Client: Which surface of the target does this nanobody cover?

Consultant: On this DUF4406 domain-containing protein from Flavobacterium, it covers a helix face, a neighbouring strand and loop, and part of another helix. The structures and binding outcomes we discuss are all computed, and none has been measured.

Client: The target sequence is: MKSEKKNIYIIGDIPSILDDKTFEKFNNAELNMISKGFRVFNPLSDVNVNTRKLDNEMKIKNIQNLFKSDAIYLLPCAEINQNNLELKISILLDLLVVHGLDLSIEKSKKRKVK

The starting nanobody is: QVQLVESGGGLVQAGGSLRLSCAASGRIDSSWNAGWFRQAPGKEREFVAVVRPGLGSTDYAHSVKGRFTISRDNAKNTVYLQMNSLKPEDTAVYYCAVYRRSPSEPNYPYWGQGTQVTVSS

Here is the predicted structure of the unmutated complex.
Amino acid sequence: MKSEKKNIYIIGDIPSILDDKTFEKFNNAELNMISKGFRVFNPLSDVNVNTRKLDNEMKIKNIQNLFKSDAIYLLPCAEINQNNLELKISILLDLLVVHGLDLSIEKSKKRKVK
Amino acid sequence: QVQLVESGGGLVQAGGSLRLSCAASGRIDSSWNAGWFRQAPGKEREFVAVVRPGLGSTDYAHSVKGRFTISRDNAKNTVYLQMNSLKPEDTAVYYCAVYRRSPSEPNYPYWGQGTQVTVSS
Repeated sequence: MKSEKKNIYIIGDIPSILDDKTFEKFNNAELNMISKGFRVFNPLSDVNVNTRKLDNEMKIKNIQNLFKSDAIYLLPCAEINQNNLELKISILLDLLVVHGLDLSIEKSKKRKVK
Repeated sequence: QVQLVESGGGLVQAGGSLRLSCAASGRIDSSWNAGWFRQAPGKEREFVAVVRPGLGSTDYAHSVKGRFTISRDNAKNTVYLQMNSLKPEDTAVYYCAVYRRSPSEPNYPYWGQGTQVTVSS
């Protein structure tokens, strides 16, 4: 289903110094989205686990990848910062939102009858 | 252009063991992630296990941790899933998948066709 596959970008809080729990959250979301057939941008994909830092080059690439995305996956954290730049950009781009445990994308696209 | 063929599925009694194999045709080198996913009837496909490139770090779904072991043989271009202490809840079609992480391209998996595992009580 190559023409139907969507690029999905994982959005969540990224602290200045990345801990193991943050890597786990993003990596688990990636595996979950892969299992559902998405093409996945994980913004922590290239972070060196020894440096645990998202440098400016990576941040720029992450924004470029967000512009290549059809949808976002919001990590199930109630505390995603309202000033999250990636979330603001996704709203401006009118990207489709996919939530973790409650995937409703199939239901909403099913009924477009005119 | 990667094709993946799973084998080793079958019927087994609860508590038994199976070893799944995934042979890749085409160019898969040690730089690819390789994993197993499964889909039970009426359920969505779910992650089971992955082995990463380099040092070969592994991750497992919570439901299989301690019972399943993923491994790879890069010389044979093959990924294995050793499944021990099988439960009826493990009944599913098991899929092999490979994907490469990239900062500039989305992670896009290639999937096998699946092999049935049925665990009877």

Numbering is sequential along each chain, with no antibody scheme. What happens with the binder substitutions V50->L + Y99->R?

Consultant: V50 in CDR2 rests against target L31, and Y99 in CDR3 against target I34. Predicted binding is far weaker than for the reference, meaning the best design so far. No reliable pose emerges. Arginine may be unwelcome beside that nonpolar helix patch, though leucine could contribute.

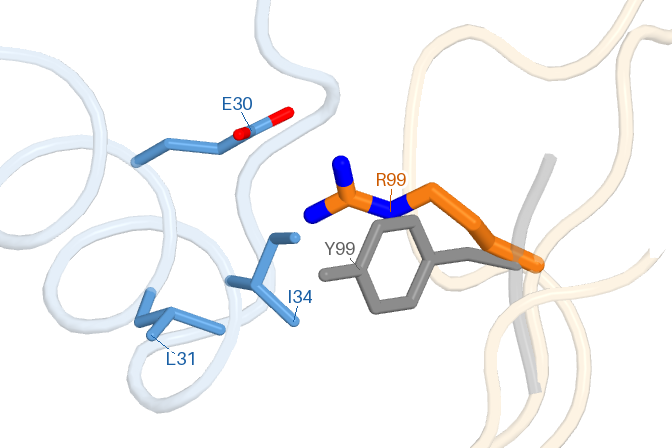
Y99->R overlaid on the reference pose near target E30, L31 and I34, with the old side chain gray, the new orange and target residues blue. Only one of the repeated predictions is pictured each time, with dashes for its possible hydrogen bonds; some don't hold up in repeat predictions, and the text doesn't count them.

Client: What about R101->K + P103->I?

Consultant: R101 hydrogen-bonds to target N27, forms a salt bridge with E30 and touches S45; P103 meets target D46, K61 and N65. The modelled interface improves, and this mutant becomes the reference. Lysine keeps arginine's contacts, while isoleucine adds packing against target S45 and M58 and a backbone hydrogen bond to D46. Replacing proline frees a backbone NH, which may help.

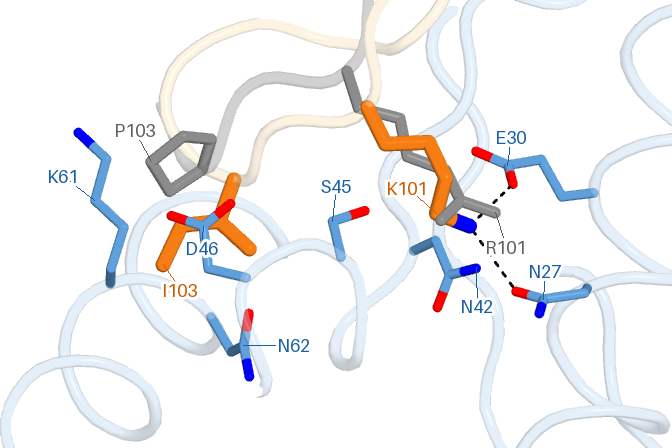
R101->K + P103->I among target N27, E30, S45, D46 and K61.

Client: How does Y99->R + Y108->R fare?

Consultant: Y99 covers target I34, and Y108 lies against target K5, F38 and R39. The pair is predicted to destabilize the complex greatly, leaving its arrangement uncertain. Lost aromatic packing and added positive charge near target K5 and R39 are plausible causes.

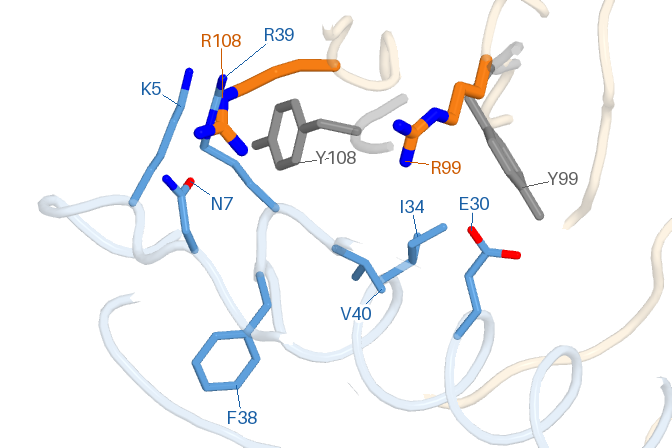
Y99->R + Y108->R overlaid on the reference pose near target K5, I34 and R39.

Client: And N107->Q + P109->H?

Consultant: N107 hydrogen-bonds to target E30 and S45 and pairs its backbone with V40; P109 touches target I34. This mutant comes out far behind in the prediction and cannot be placed with confidence. Both replacements are larger and may crowd the loop.

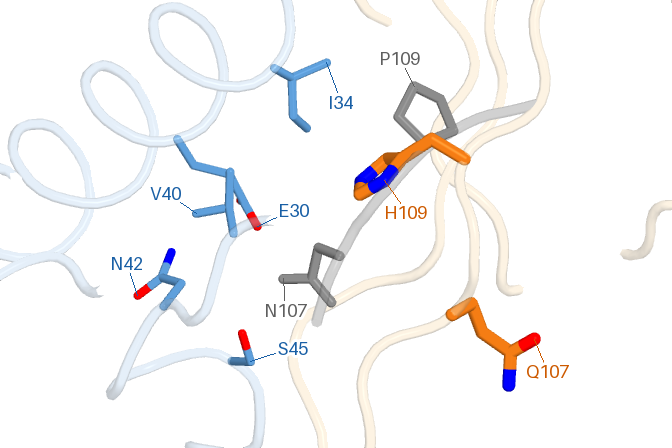
N107->Q + P109->H overlaid on the reference pose near target E30, I34 and V40.

Client: What does D59->Y + N107->V do?

Consultant: D59 only grazes target N28, while N107 bonds to target E30, S45 and V40. The change is predicted to be harmless but no gain, so the reference stays. Y59 finds no lasting partner. V107 keeps the backbone bond and trades the other hydrogen bonds for packing on target I34, perhaps an even exchange.

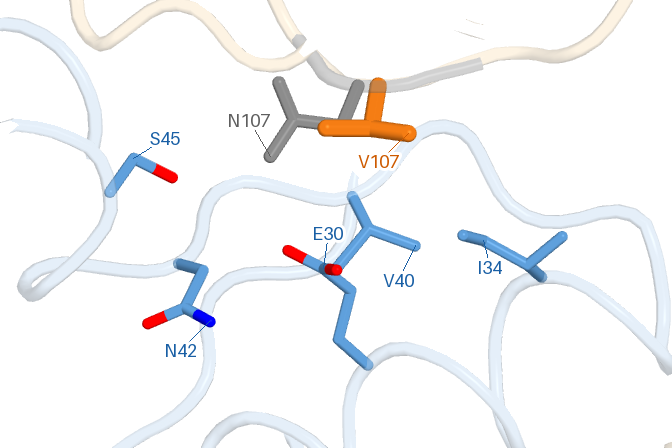
N107->V beside target E30, I34, V40 and S45.

Client: What about V50->R + Y99->P?

Consultant: In this reference V50 brushes target L31, and Y99 contacts target I34. The modelled interface deteriorates sharply, with no dependable pose. Arginine brings bulk and charge toward a leucine, and proline may distort the base of CDR3.

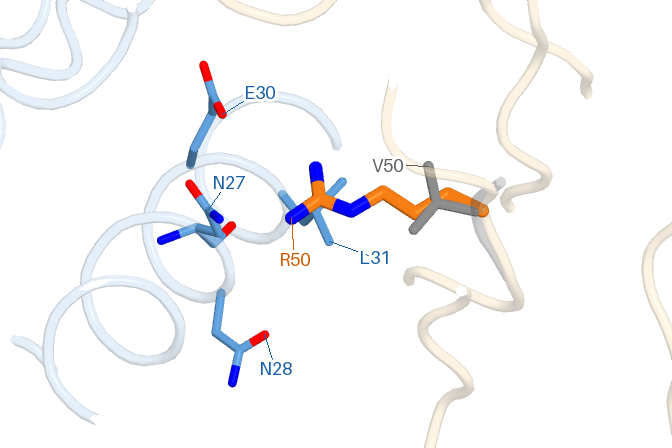
V50->R overlaid on the reference pose near target N27, N28, E30 and L31.

Client: And Y99->G + K101->R?

Consultant: Y99 sits against target I34; K101 engages target N27, E30 and S45. Predicted binding is much weaker, and the binder has no clear placement. Since arginine made those same contacts in the starting design, losing the tyrosine is the likelier cause.

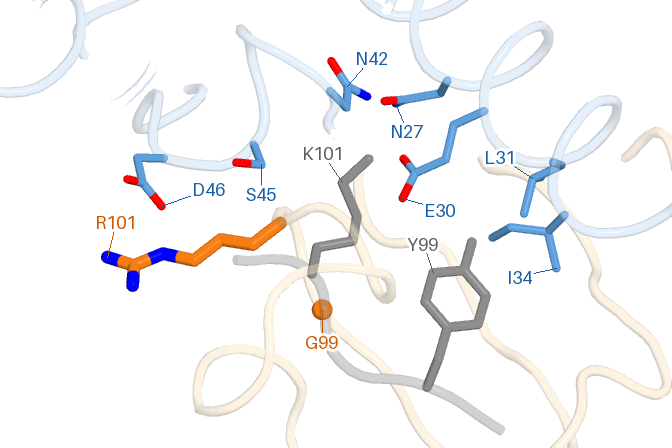
Y99->G + K101->R near target N27, E30, I34 and S45.

Client: How does R52->Y + N107->S compare?

Consultant: R52 skims target N27 and L31; N107 bonds to target E30, S45 and V40. This mutant comes out ahead in the prediction and is carried forward. Y52 remains marginal, and S107 retains the E30 and V40 bonds. Binder I103 gains contact with target N62, and binder P106 with target V40. The smaller serine may let CDR3 settle closer, but neither substitution is isolated.

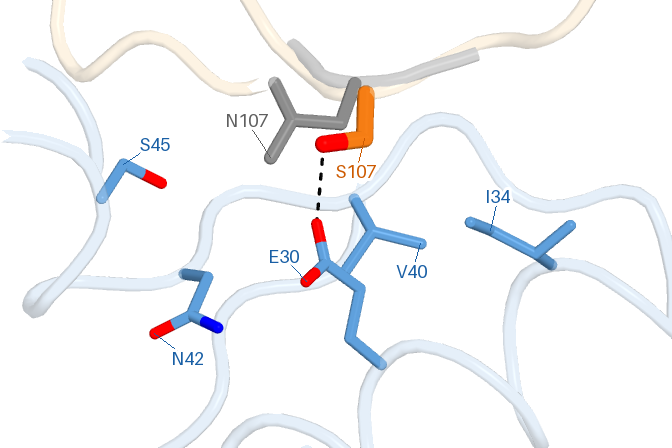
N107->S beside target E30, V40 and S45.

Client: What happens with S107->K + Y108->M?

Consultant: S107 bonds to target E30 and V40, and Y108 leans on target K5, F38 and R39. The pair is predicted to be very harmful, yielding no trustworthy pose. Although lysine could complement a glutamate, it may be too long here, and methionine gives up the flat ring.

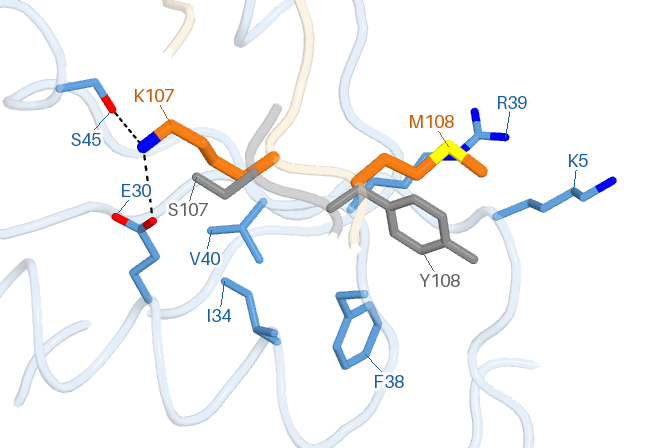
S107->K + Y108->M near target K5, E30, R39 and V40.

Client: And N33->D + G54->K?

Consultant: Neither N33 in CDR1 nor G54 in CDR2 touches the target consistently. Predicted binding is stronger, so both substitutions join the reference. K54 forms a salt bridge with target D46, while binder Y52 and L55 now meet target N27 and F23, respectively. D33 lies near the similarly charged target E30, so the new contacts may outweigh some repulsion.

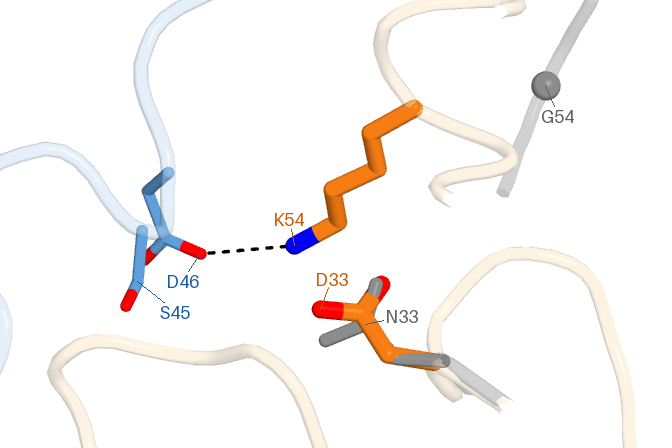
N33->D + G54->K with target S45 and D46, the earlier binder overlaid on the mutant's pose.

Client: What about Y52->F + K101->S?

Consultant: Y52 rests on target N27, and K101 reaches target N27, E30 and S45. The modelled interface deteriorates. F52 preserves its contact, but S101 makes only a hydrogen bond to target E30. Losing lysine's charge and reach probably explains it.

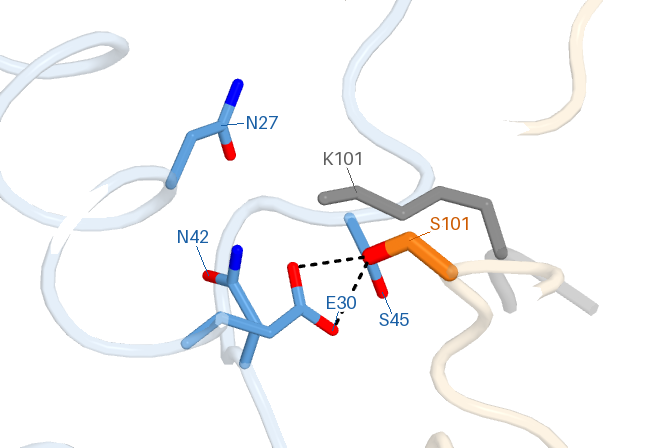
K101->S near target N27, E30 and S45.

Client: How does I103->Y + Y108->P do?

Consultant: I103 nestles among target S45, D46, M58 and K61; Y108 contacts target K5 and R39. It comes out behind in the prediction. Y103 loses target S45 and M58, P108 loses target K5, and binder S107 no longer bonds to target E30. Both new shapes seem to fit less well.

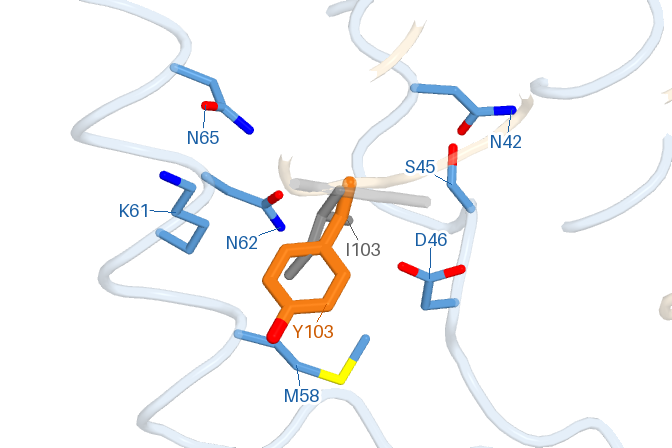
I103->Y among target S45, D46, M58 and K61.

Client: And K101->M + P109->I?

Consultant: K101 bonds to target N27 and E30, while P109 adjoins target I34. These substitutions are predicted to destabilize the complex severely, and no convincing pose remains. Methionine cannot form the salt bridge, and removing proline may loosen the loop.

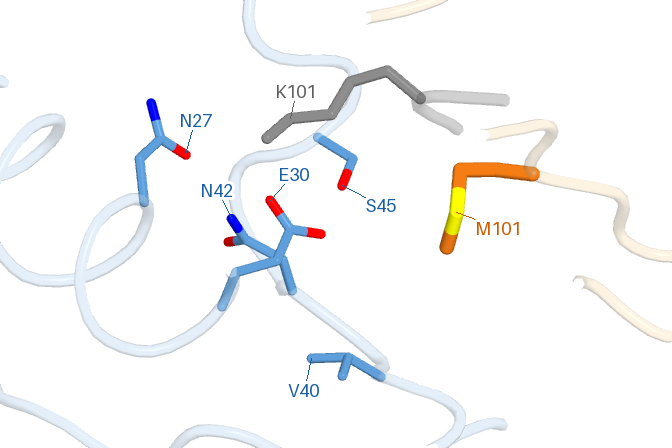
K101->M overlaid on the reference pose near target N27, E30 and S45.

Client: What about K101->R + P109->V?

Consultant: Again K101 starts against target N27, E30 and S45, and P109 against target I34. Predicted binding is far weaker. V109 keeps its contact, but R101 lacks the E30 salt bridge, and binder K54 and L55 lose target D46 and F23. Arginine formed its bridge in the starting design, so the cause may be a shifted fit involving valine or the substitutions retained since.

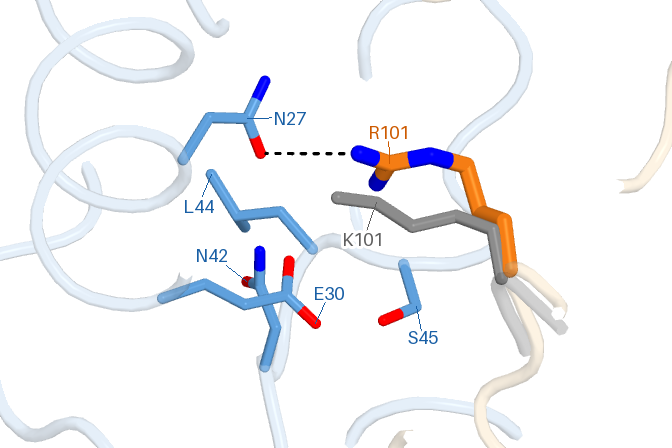
K101->R beside target N27, E30 and S45.

Client: What does L55->E + S102->R do?

Consultant: L55 touches target F23, and S102 lightly brushes target S45 and D46. The modelled interface deteriorates greatly. E55 has no stable partner, R102 stays peripheral, and binder K54 loses its bridge to target D46. Glutamate is probably a poor replacement for leucine against an aromatic ring.

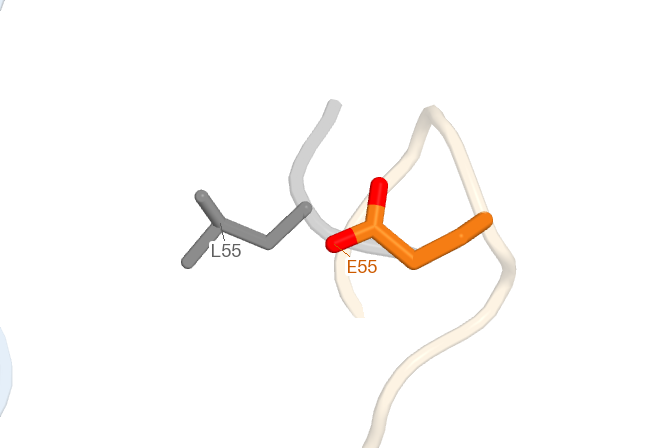
L55->E, the earlier binder overlaid on the mutant's pose, with no target residue close enough to draw.

Client: And Y99->I + Y108->V?

Consultant: Y99 covers target I34; Y108 spans target K5 and R39. The pair is predicted to be harmful. I99 still reaches target I34, but V108 hardly meets target R39, and binder K101 loses target N27 and S45. Smaller nonpolar side chains apparently replace the rings only partly.

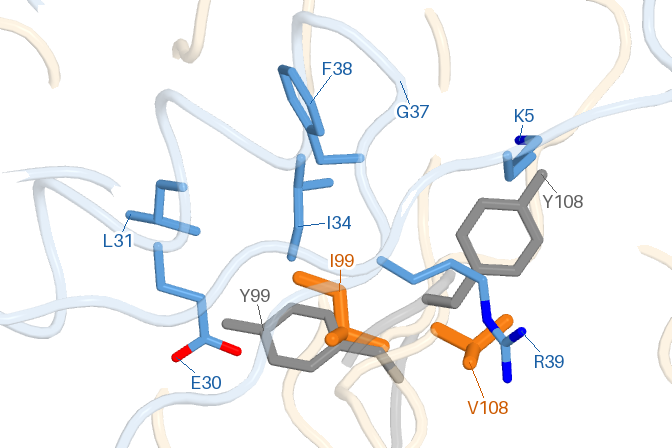
Y99->I + Y108->V near target K5, I34 and R39.

Client: How does L55->G + S107->F fare?

Consultant: L55 lies on target F23, and S107 bonds to target E30 and V40. This mutant falls far behind in the prediction, without a settled pose. Glycine removes a packing side chain, and phenylalanine probably overfills serine's space.

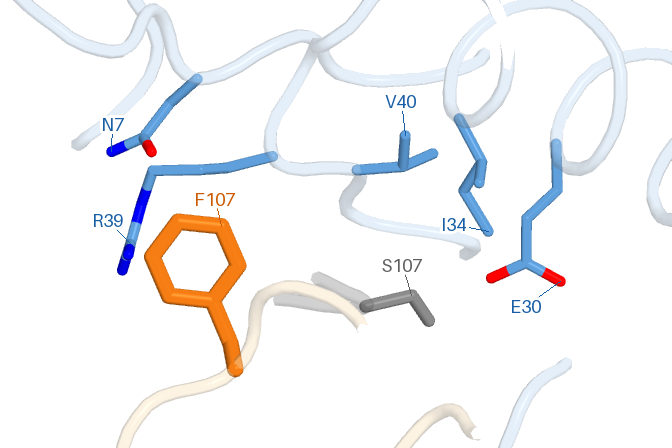
S107->F overlaid on the reference pose near target E30, I34 and V40.

Client: What about Y99->R + S102->P?

Consultant: Y99 contacts target I34, while S102 only skirts target S45 and D46. Predicted binding is much weaker, and the geometry is unresolved. Every mutant containing R99 behaves this way, suggesting that arginine is a poor match, though proline may also strain the loop.

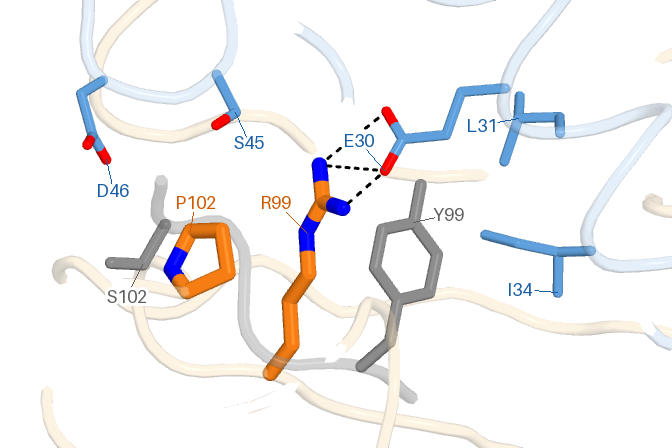
Y99->R + S102->P near target I34, S45 and D46.

Client: And D59->H + P106->R?

Consultant: D59 grazes target N28, and P106 sits on the target strand at R39, V40 and F41. The pair is predicted to destabilize the complex strongly. H59 gains a hydrogen bond to target N28, but R106 loses target V40 and brings positive charge beside target R39. Repulsion and poorer packing likely dominate.

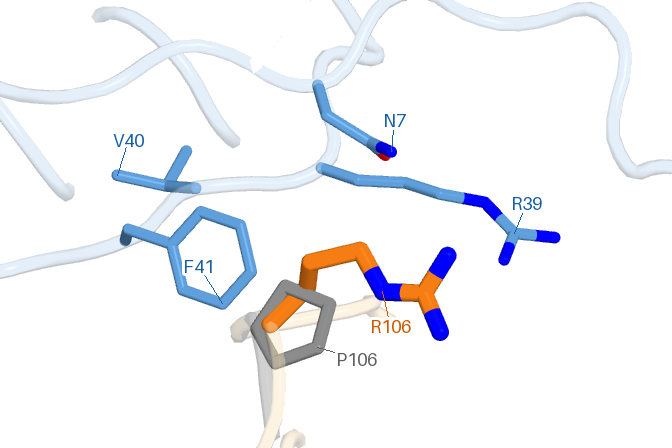
P106->R against target R39, V40 and F41.

Client: Which design is best overall?

Consultant: The one carrying N33->D + R52->Y + G54->K + R101->K + P103->I + N107->S. It comes out far ahead of the start in the prediction, with a confidently modelled interface.

Its sequence is: QVQLVESGGGLVQAGGSLRLSCAASGRIDSSWDAGWFRQAPGKEREFVAVVYPKLGSTDYAHSVKGRFTISRDNAKNTVYLQMNSLKPEDTAVYYCAVYRKSISEPSYPYWGQGTQVTVSS

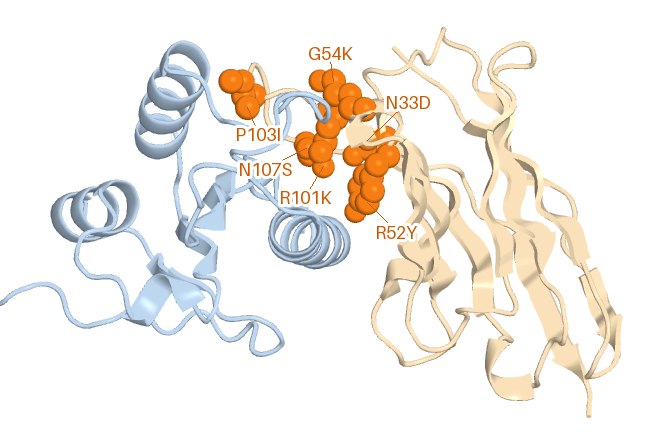
The whole final complex, with the target pale blue, the binder pale orange and side chains differing from the start as orange spheres.

Client: So what does this target want from a binder?

Consultant: Substitutions come in pairs here, so individual preferences are inferences. The predictions favor nonpolar cover for target L31 and I34, supplied by binder Y99, P109 and V50 with framework F37, F47 and W111. Around that patch they favor complementary charges: binder K101 at target E30 and binder K54 at target D46, alongside the unvaried binder E44 at target K36.

In CDR3 they favor isoleucine at 103, proline at 106, tyrosine at 108, and a compact residue such as serine at 107, whose backbone pairs with target V40. In CDR2, leucine at 55 suits target F23. They disfavor arginine, glycine or proline at 99, long or bulky side chains at 107, an uncharged residue at 101, replacing P109, and positive charge facing target K5 and R39.